# Substitutions in a nanobody directed at a Maricaulis DUF4136 protein

A phenylalanine on one strand of the DUF4136 domain-containing protein from Maricaulis offered its aromatic ring to the starting nanobody, amid valines, leucines and a loop aspartate. All structures and binding outcomes described here were computed by a predictive model, and none was measured.

Target sequence: MCCLAPPVEARDDSSFRADYRSEAGGSIEIGLIGFSDLVRSKATSLGEAELARLSGYLRDDLERALIDANWHGVAARETVLTVTILDVVPNRPTMQQIQDMAGAHYTSHADGGAALSAVLRDADGTLIATFNYVWFNPDSGAGDGYGVWTDTRQAFDQFAGALASSLGVAPMPRS

Starting nanobody: DVQLQASGGGSVQAGGSLRLSCVASQNILSISVVGWYRQVPGSQRERVALIALDLTNYAGSVEGRFTISRDNAKNSIYLQMNNLKPEDSAVYYCRALKGKSYWGQGTQVTVSS

Co-folded model of the target and the binder:
């Protein structure tokens, strides 16, 4: 069945927040997807290839979300979205972590997720909006089908969708 | 491993205030994500407030009424709860992420109308 309706949480708020200073009126270029000092400090443990995979996953999700929302800004100026991956927790040990544990048990898993921030600026560097997203799965009973980054990828997908949806909503009045 | 001890719950009339505390067994300066969650029997545990590095995030139902804070010198995480409502009644759990999630044992908050 292809009829999708997003879940409606009767008493819960989203993990996503947007704060618009002005209308997002330009085309959006996805710029740097960077990492906090915390994530960089984890890079040796997680594996440098994993950081590259994470930035790629997030870039892909953002690009897809903008296409799916049919976002096409009305202003001539290009805007740039810059994203920082503030933290990530894998559901299962990465290959690098398994190697570092000298063949330690692979079946360990954790509540995964991500914390993200982003800034949208125009070509002059003027702030248009800030975004943040924080979700870490509180249900430690995740099933056997989880990969290394399953919850993190879910967080990325939700962030990208929420960000794209926020662009279609009227921003703060300019006055 | 991080051990978390939550306290400060209790019974209070609607409109009242409570301050929850969560003391960690080790220095929390290196812990990037701390937070408070709550659970009503028969429901999933839900996010109340998180600190992720310098970012704070609140459930909309508590924004403006609850304030999360951390005191790294005391290895403690706090939740100041003002203007409490009966729907805030729940067991409150603190959480710290250090490689994986560590949870406090919970402290009951009961708000009577």
């Amino acid at each position: 069945m292809c009829c999708l309706a997003p879940p409606v949480e009767a008493r819960d708020d989203s993990s996503f927040r947007a704060d618009y200073r002005s209308e997002a009126g330009g085309s959006i270029e996805i710029g740097l997807i960077g990492f906090s000092d915390l994530v960089r400090s984890k890079a040796t443990s997680l594996g440098e290839a994993e950081l590259a995979r994470l930035s790629g996953y997030l870039r892909d999700d953002l690009e897809r979300a903008l296409i799916d929302a049919n976002w096409h800004g009305v202003a001539a100026r290009e805007t740039v979205l810059t994203v920082t991956i503030l933290d990530v927790v894998p559901n299962r040990p990465t290959m690098q972590q398994i190697q570092d544990m000298a063949g330690a048990h692979y079946t360990s898993h954790a509540d995964g997720g991500a914390a993200l921030s982003a800034v949208l600026r125009d070509a002059d560097g003027t702030l248009i909006a800030t975004f943040n997203y924080v979700w870490f799965n509180p249900d430690s009973g995740a099933g056997d089908g989880y990969g290394v980054w399953t919850d993190t990828r879910q967080a990325f997908d939700q962030f990208a969708g929420a960000l794209a949806s926020s662009l279609g909503v009227a921003p703060m009045p300019r006055s | 491993d991080v051990q978390l001890q939550a306290s400060g719950g209790g019974s209070v009339q609607a409109g009242g205030s409570l301050r929850l505390s969560c003391v960690a067994s080790q220095n929390i300066l290196s812990i990037s994500v701390v937070g408070w969650y709550r659970q009503v029997p028969g429901s999933q545990r839900e996010r109340v407030a998180l600190i992720a590095l310098d970012l704070t995030n609140y459930a909309g139902s508590v924004e403006g009424r609850f304030t999360i804070s951390r005191d790294n010198a005391k290895n403690s995480i706090y939740l100041q709860m003002n203007n409490l409502k009966p729907e805030d009644s729940a067991v409150y759990y603190c959480r710290a992420l250090k490689g994986k999630s560590y949870w406090g044992q919970g402290t009951q908050v009961t708000v009577s109308s």

Numbering is sequential along each chain and follows no antibody scheme. At the outset, binder Val33 and Leu97 lay against that ring, target Phe136, while CDR2 covered target Val134 and binder Arg95 paired with target Asp111.

## Round 1: phenylalanine in place of Lys98

Binder Lys98, in CDR3, had no stable contact with the target. Phenylalanine in its place was predicted to be advantageous, and the variant became the incumbent, the design to beat. The ring found no steady partner either, and binder Ser32 lost its hydrogen bond to target Asp87, so the contacts did not explain the gain.

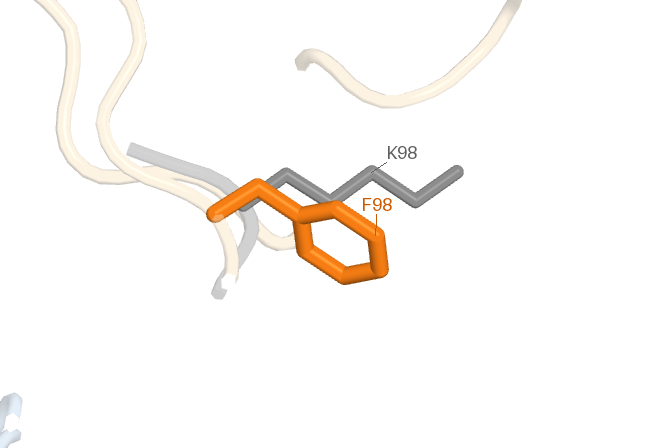
Phenylalanine (orange) in place of Lys98 (gray), with no target residue (blue in other close-ups) near enough to draw. Here and below, any dashes link polar atoms that lie close in one sampled model; the text follows the consensus of the predictions, so the two can differ.

## Round 2: serine in place of Val33, arginine in place of Asn57

Val33 of CDR1 rested on target Phe136, while Asn57 of CDR2 touched target Val134 and hydrogen-bonded to the Ser14 backbone. The variant scored far below the incumbent and could not be placed reliably on the target. Lost nonpolar packing, the bulk of arginine, or both may have been responsible.

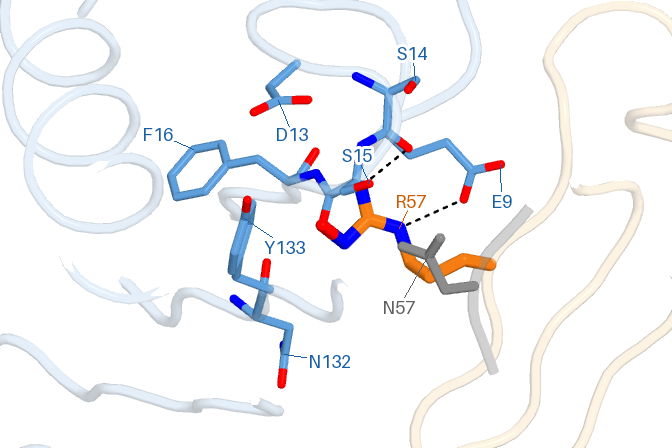
Arginine in place of Asn57, with target residues including Asp13, Ser14, Ser15 and Asn132.

## Round 3: valine in place of Ala52, alanine in place of Asn57

In CDR2, Ala52 only grazed target Ala115, Val134 and Phe136, whereas Asn57 engaged target Ser14 and Val134. The pair was predicted to be tolerated, scoring about level with the incumbent, and was not adopted. Valine reached target Asp87 and Ala115, and alanine kept the Val134 contact without the hydrogen bond. A gain and a loss may have cancelled.

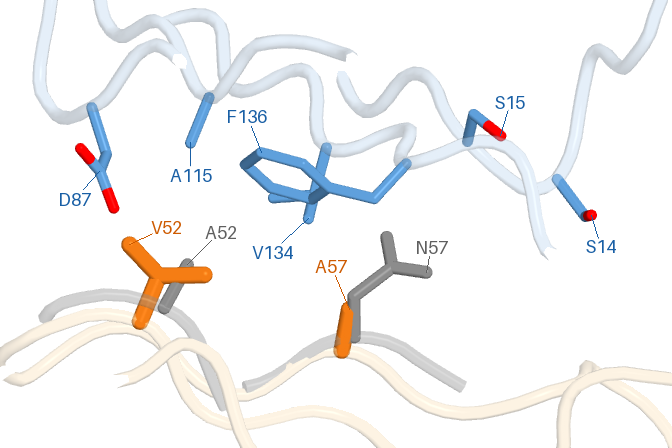
Valine and alanine in place of Ala52 and Asn57, near target Ser14, Asp87, Ala115 and Val134.

## Round 4: phenylalanine in place of Leu50, aspartate in place of Ala59

Leu50 of CDR2 leaned on target Val134, and binder Ala59 skimmed target Ser14. Together the substitutions were predicted to be severely damaging, and no dependable complex emerged. The ring may have crowded the strand, or the aspartate may have been repelled by target Asp13.

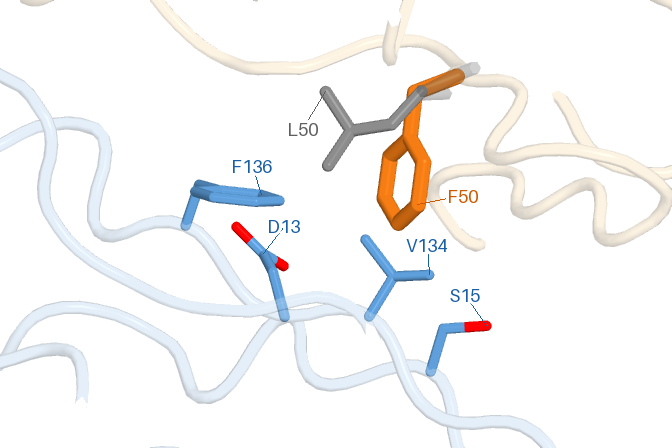
Phenylalanine in place of Leu50, with target Asp13, Ser15, Val134 and Phe136.

## Round 5: arginine in place of Ala59, valine in place of Leu97

Binder Ala59 lay at the margin by target Ser14, and Leu97 of CDR3 spanned target Val89 and Phe136. This variant scored below the incumbent. Arginine formed a salt bridge with target Asp13, but the shorter valine no longer reached Val89. The lost packing plausibly outweighed a peripheral ion pair, although neither substitution was tested alone.

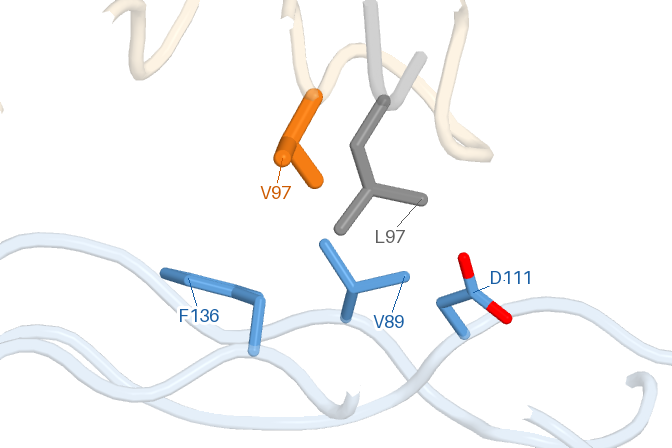
Valine in place of Leu97, with target Val89, Asp111 and Phe136.

## Round 6: aspartate in place of Asn57

The amide of binder Asn57 bonded to the backbone of target Ser14, beside target Val134. With aspartate, the design scored far below the incumbent and its placement became uncertain. Since the two side chains are nearly identical in shape, the likely cause was the negative charge or the loss of a hydrogen-bond donor.

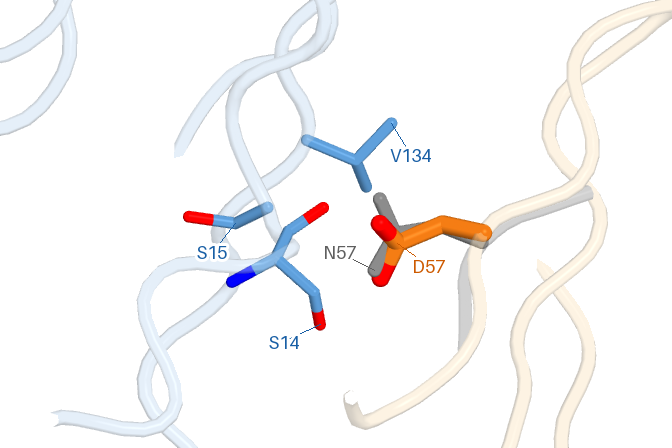
Aspartate in place of Asn57, with target Ser14, Ser15 and Val134.

## Round 7: valine in place of Ala52

The methyl group of binder Ala52 scarcely reached target Ala115, Val134 and Phe136. Valine alone scored above the incumbent and was carried forward. It settled against Ala115, probably filling spare room, and the backbone of binder Tyr58 gained a hydrogen bond to target Ser14. By inference, alanine at position 57 had offset this benefit in round 3.

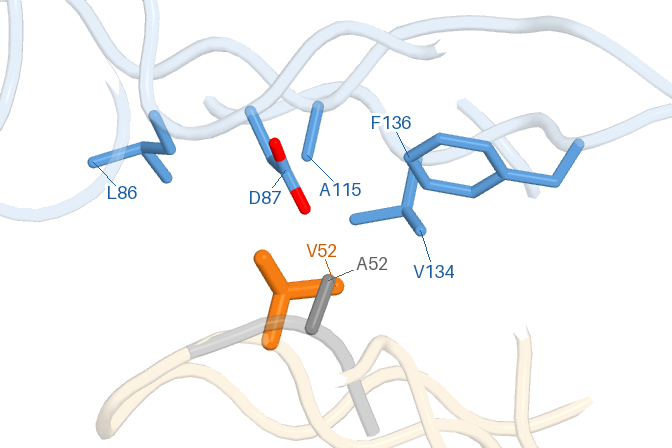
Valine in place of Ala52, near target Asp87, Ala115, Val134 and Phe136.

## Round 8: phenylalanine in place of Tyr58, proline in place of Leu97

Tyr58 of CDR2 bonded through its backbone to target Ser14 and Arg17, and binder Leu97 covered target Val89 and Phe136. The combination was predicted to be strongly damaging. Proline kept both partners and added target Asp111, but the nanobody shifted, position 58 lost its bonds, and binder Arg95 released target Asn137. Proline may have distorted CDR3, though its share of the loss was not isolated.

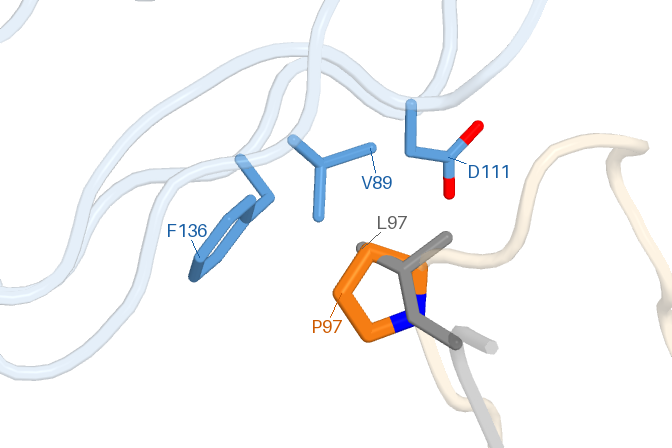
Proline in place of Leu97, beside target Val89, Asp111 and Phe136.

## Round 9: tyrosine in place of Leu97

Binder Leu97, bridging target Val89 and Phe136, was next replaced alone. The tyrosine variant scored far below the incumbent. It retained Val89 but lost Phe136, suggesting that a long, flat side chain with a polar tip fitted this nonpolar space poorly.

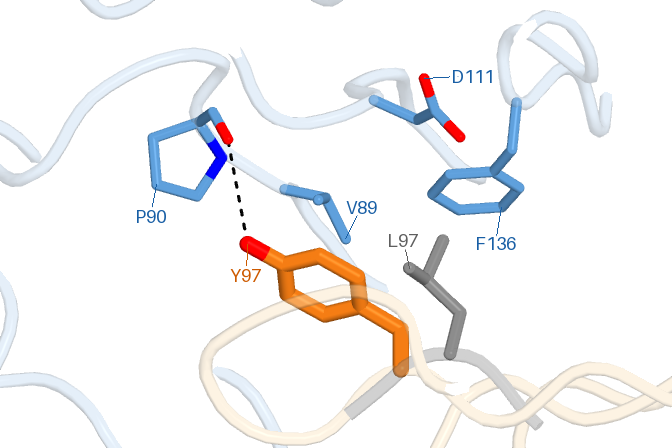
Tyrosine in place of Leu97, with target Val89, Pro90, Asp111 and Phe136.

## Round 10: threonine in place of Asn57, tryptophan in place of Gly99

Binder Asn57 still contacted target Ser14 and Val134, while Gly99 of CDR3 merely brushed target Ala110. The pair was predicted to be advantageous, and both entered the incumbent. Tryptophan spread over target Lys42, Ser45, Leu46 and Pro90, and binder Phe98 now met Lys42 as well. Threonine gave up the Ser14 bond and lay against target Ser15 and Val134. The newly covered, largely helical patch was a plausible source of the gain, but threonine may also have contributed.

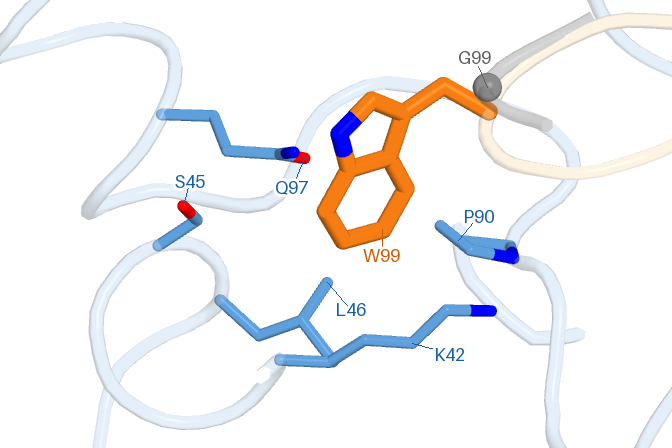
Tryptophan in place of Gly99, with target Lys42, Ser45, Leu46, Pro90 and Gln97.

## Round 11: arginine in place of Leu53

Leu53 of CDR2 nestled against target Leu38 and Leu86. Arginine there scored below the incumbent. It touched target Ser36 and Leu38 but left Leu86, as might be expected of a charged group turning away from a hydrophobic patch.

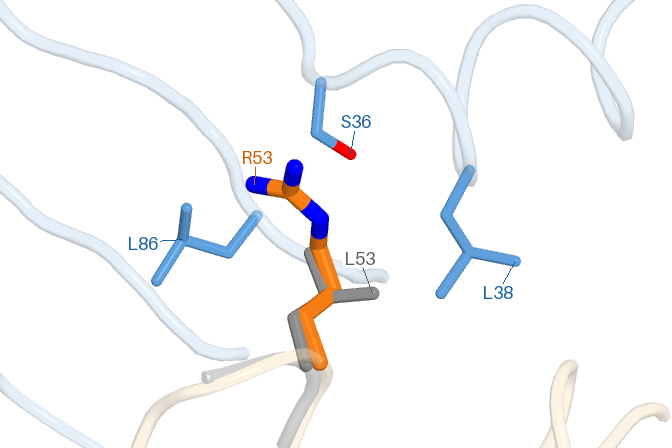
Arginine in place of Leu53, with target Ser36, Leu38 and Leu86.

## Round 12: asparagine in place of Arg95

Arg95 of CDR3 made a salt bridge with target Asp111 and hydrogen bonds to the backbone of target Phe136 and Asn137. Asparagine was predicted to be highly damaging. It held no lasting contact, and binder Leu97 slipped off Phe136. A short, neutral amide apparently could supply neither the reach nor the charge of arginine.

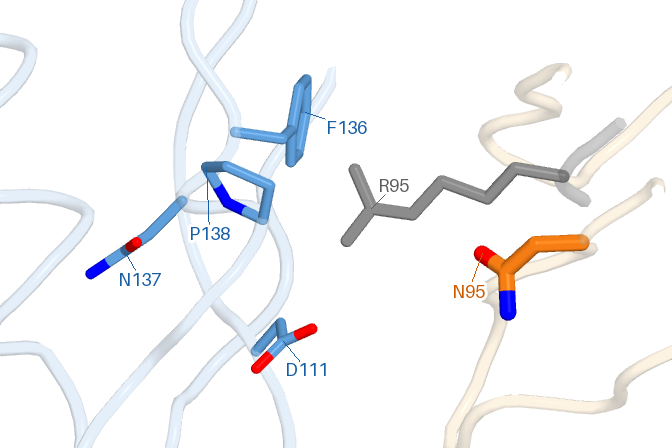
Asparagine in place of Arg95, with target Asp111, Phe136, Asn137 and Pro138.

## Round 13: proline in place of Val52, alanine in place of Ser101

Binder Val52 sat against target Ala115, and Ser101 of CDR3 hydrogen-bonded to target Asp111. The variant scored far below the incumbent, with no trustworthy arrangement of the complex. Proline may have strained CDR2, and alanine lacks the bonding hydroxyl; their effects could not be separated.

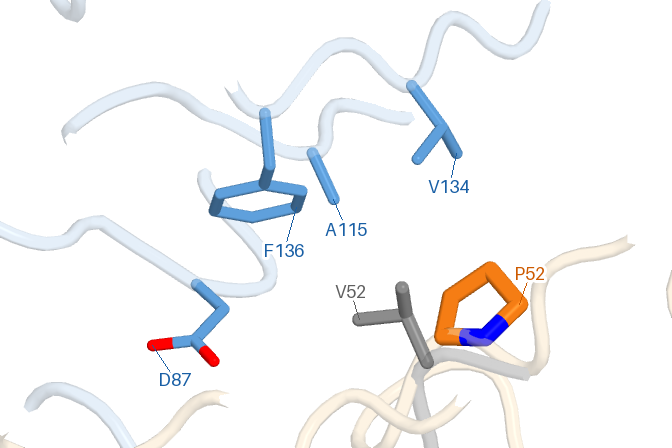
Proline in place of Val52, overlaid on the incumbent's pose, near target Asp87, Ala115, Val134 and Phe136.

## Round 14: aspartate in place of Phe98, tyrosine in place of Ser101

Binder Phe98 lay against target Lys42, and binder Ser101 bonded to target Asp111. Replacing both was predicted to be damaging. The nanobody moved, aspartate only skirted target Val89 and Ala110, and tyrosine found no consistent partner. Either lost interaction could have mattered, and a new salt bridge from binder Arg47 to target Asp13 did not compensate.

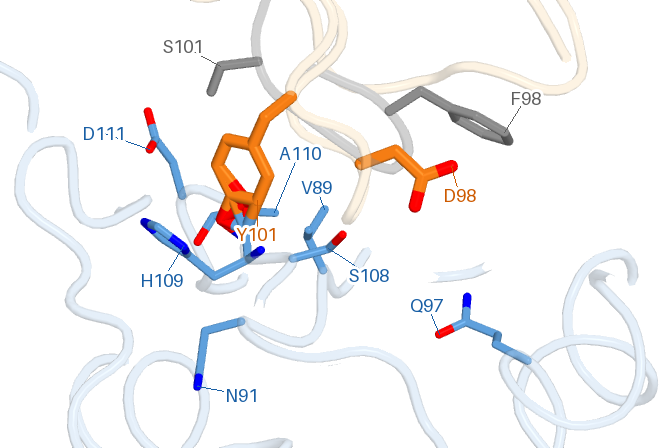
Aspartate and tyrosine in place of Phe98 and Ser101, near target Val89, Ala110 and Asp111.

## Round 15: methionine in place of Phe98

The ring of binder Phe98, adjoining target Lys42, was exchanged for a flexible nonpolar chain. The result scored below the incumbent. Methionine made only glancing contact with target Lys42 and Val89, while binder Trp99 lost target Lys42 and Ser45 and met target Met101. The phenyl ring may therefore have helped to position its neighbour.

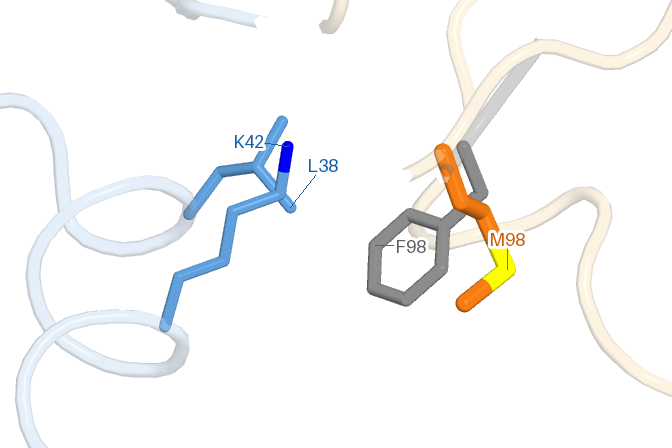
Methionine in place of Phe98, with target Leu38 and Lys42.

## Round 16: arginine in place of Trp99

Binder Trp99 covered target Lys42, Ser45, Leu46 and Pro90. Arginine was predicted to be damaging. It abandoned that patch and hardly reached target Ala110. Size alone thus seemed insufficient: the broad indole face probably mattered, and a positive charge may have been unwelcome near Lys42.

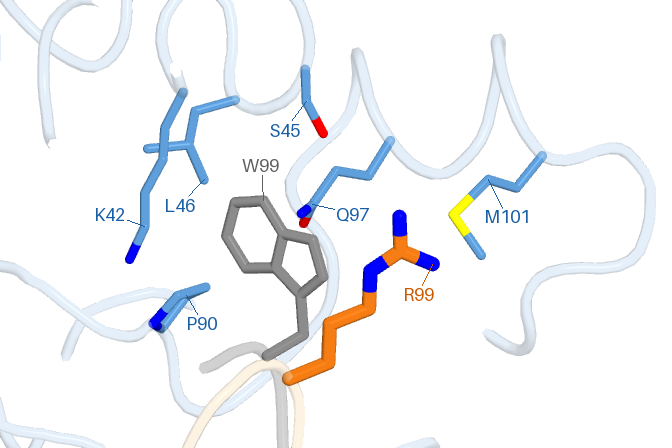
Arginine in place of Trp99, with target residues including Lys42, Ser45, Leu46 and Pro90.

## Round 17: asparagine in place of Leu55, phenylalanine in place of Leu97

Leu55 of CDR2 contacted target Asn132 and Val134, and binder Leu97 contacted target Val89 and Phe136. The pair scored far below the incumbent. Asparagine disengaged and the nanobody shifted, loosening its hold on target Lys42 and Ser45, although phenylalanine kept both of leucine's partners. Lost packing at 55, extra bulk at 97, or both could have been the cause.

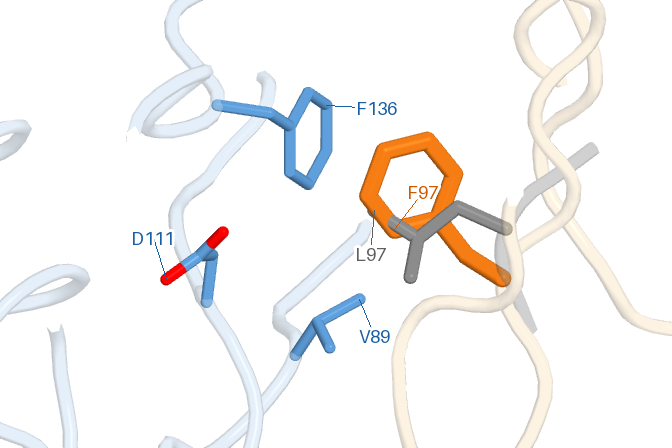
Phenylalanine in place of Leu97, with target Val89, Asp111 and Phe136.

## The resulting design and the preferences of the target

The best design was the incumbent from round 10, carrying Val52, Thr57, Phe98 and Trp99. It scored far above the starting nanobody, and its interface was predicted with confidence.

Final nanobody: DVQLQASGGGSVQAGGSLRLSCVASQNILSISVVGWYRQVPGSQRERVALIVLDLTTYAGSVEGRFTISRDNAKNSIYLQMNNLKPEDSAVYYCRALFWKSYWGQGTQVTVSS

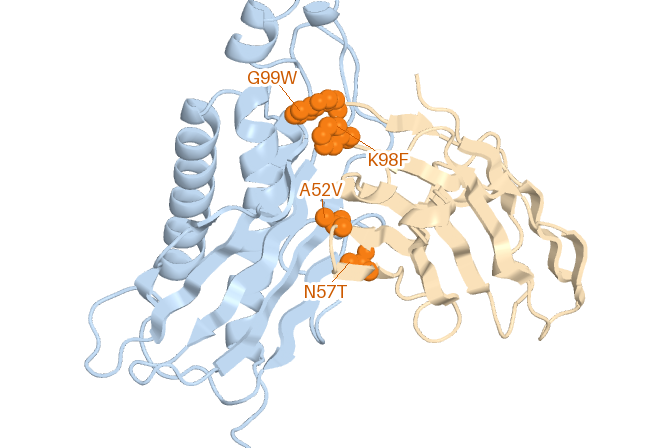
The final complex, with the target in pale blue, the binder in pale orange and the substituted side chains as orange spheres.

The predictions favored a largely nonpolar interface secured by a charged anchor. In CDR3, this meant arginine at 95 to reach target Asp111 and the nearby backbone, with Ser101 bonding to the same aspartate. Leucine suited binder position 97, across target Val89 and Phe136; every variant replacing it fared worse, although only tyrosine was tested alone. Aromatic residues were preferred at binder positions 98 and 99, facing the target helix around Lys42.

In CDR2, the predictions favored valine at 52 against target Ala115, leucine at 53 against target Leu38 and Leu86, and a compact, neutral threonine or asparagine at 57. Support for keeping binder Val33, Leu50, Leu55 and Ser101 came only from paired substitutions, and the framework contacts of Tyr37 and Trp103 with target Pro138 went untested. The changes to avoid were a shortened, neutral residue at binder position 95, charge at 53, 57 or 99, and, less certainly, proline at 52 or 97. New salt bridges at the rim did not rescue variants that gave up established contacts.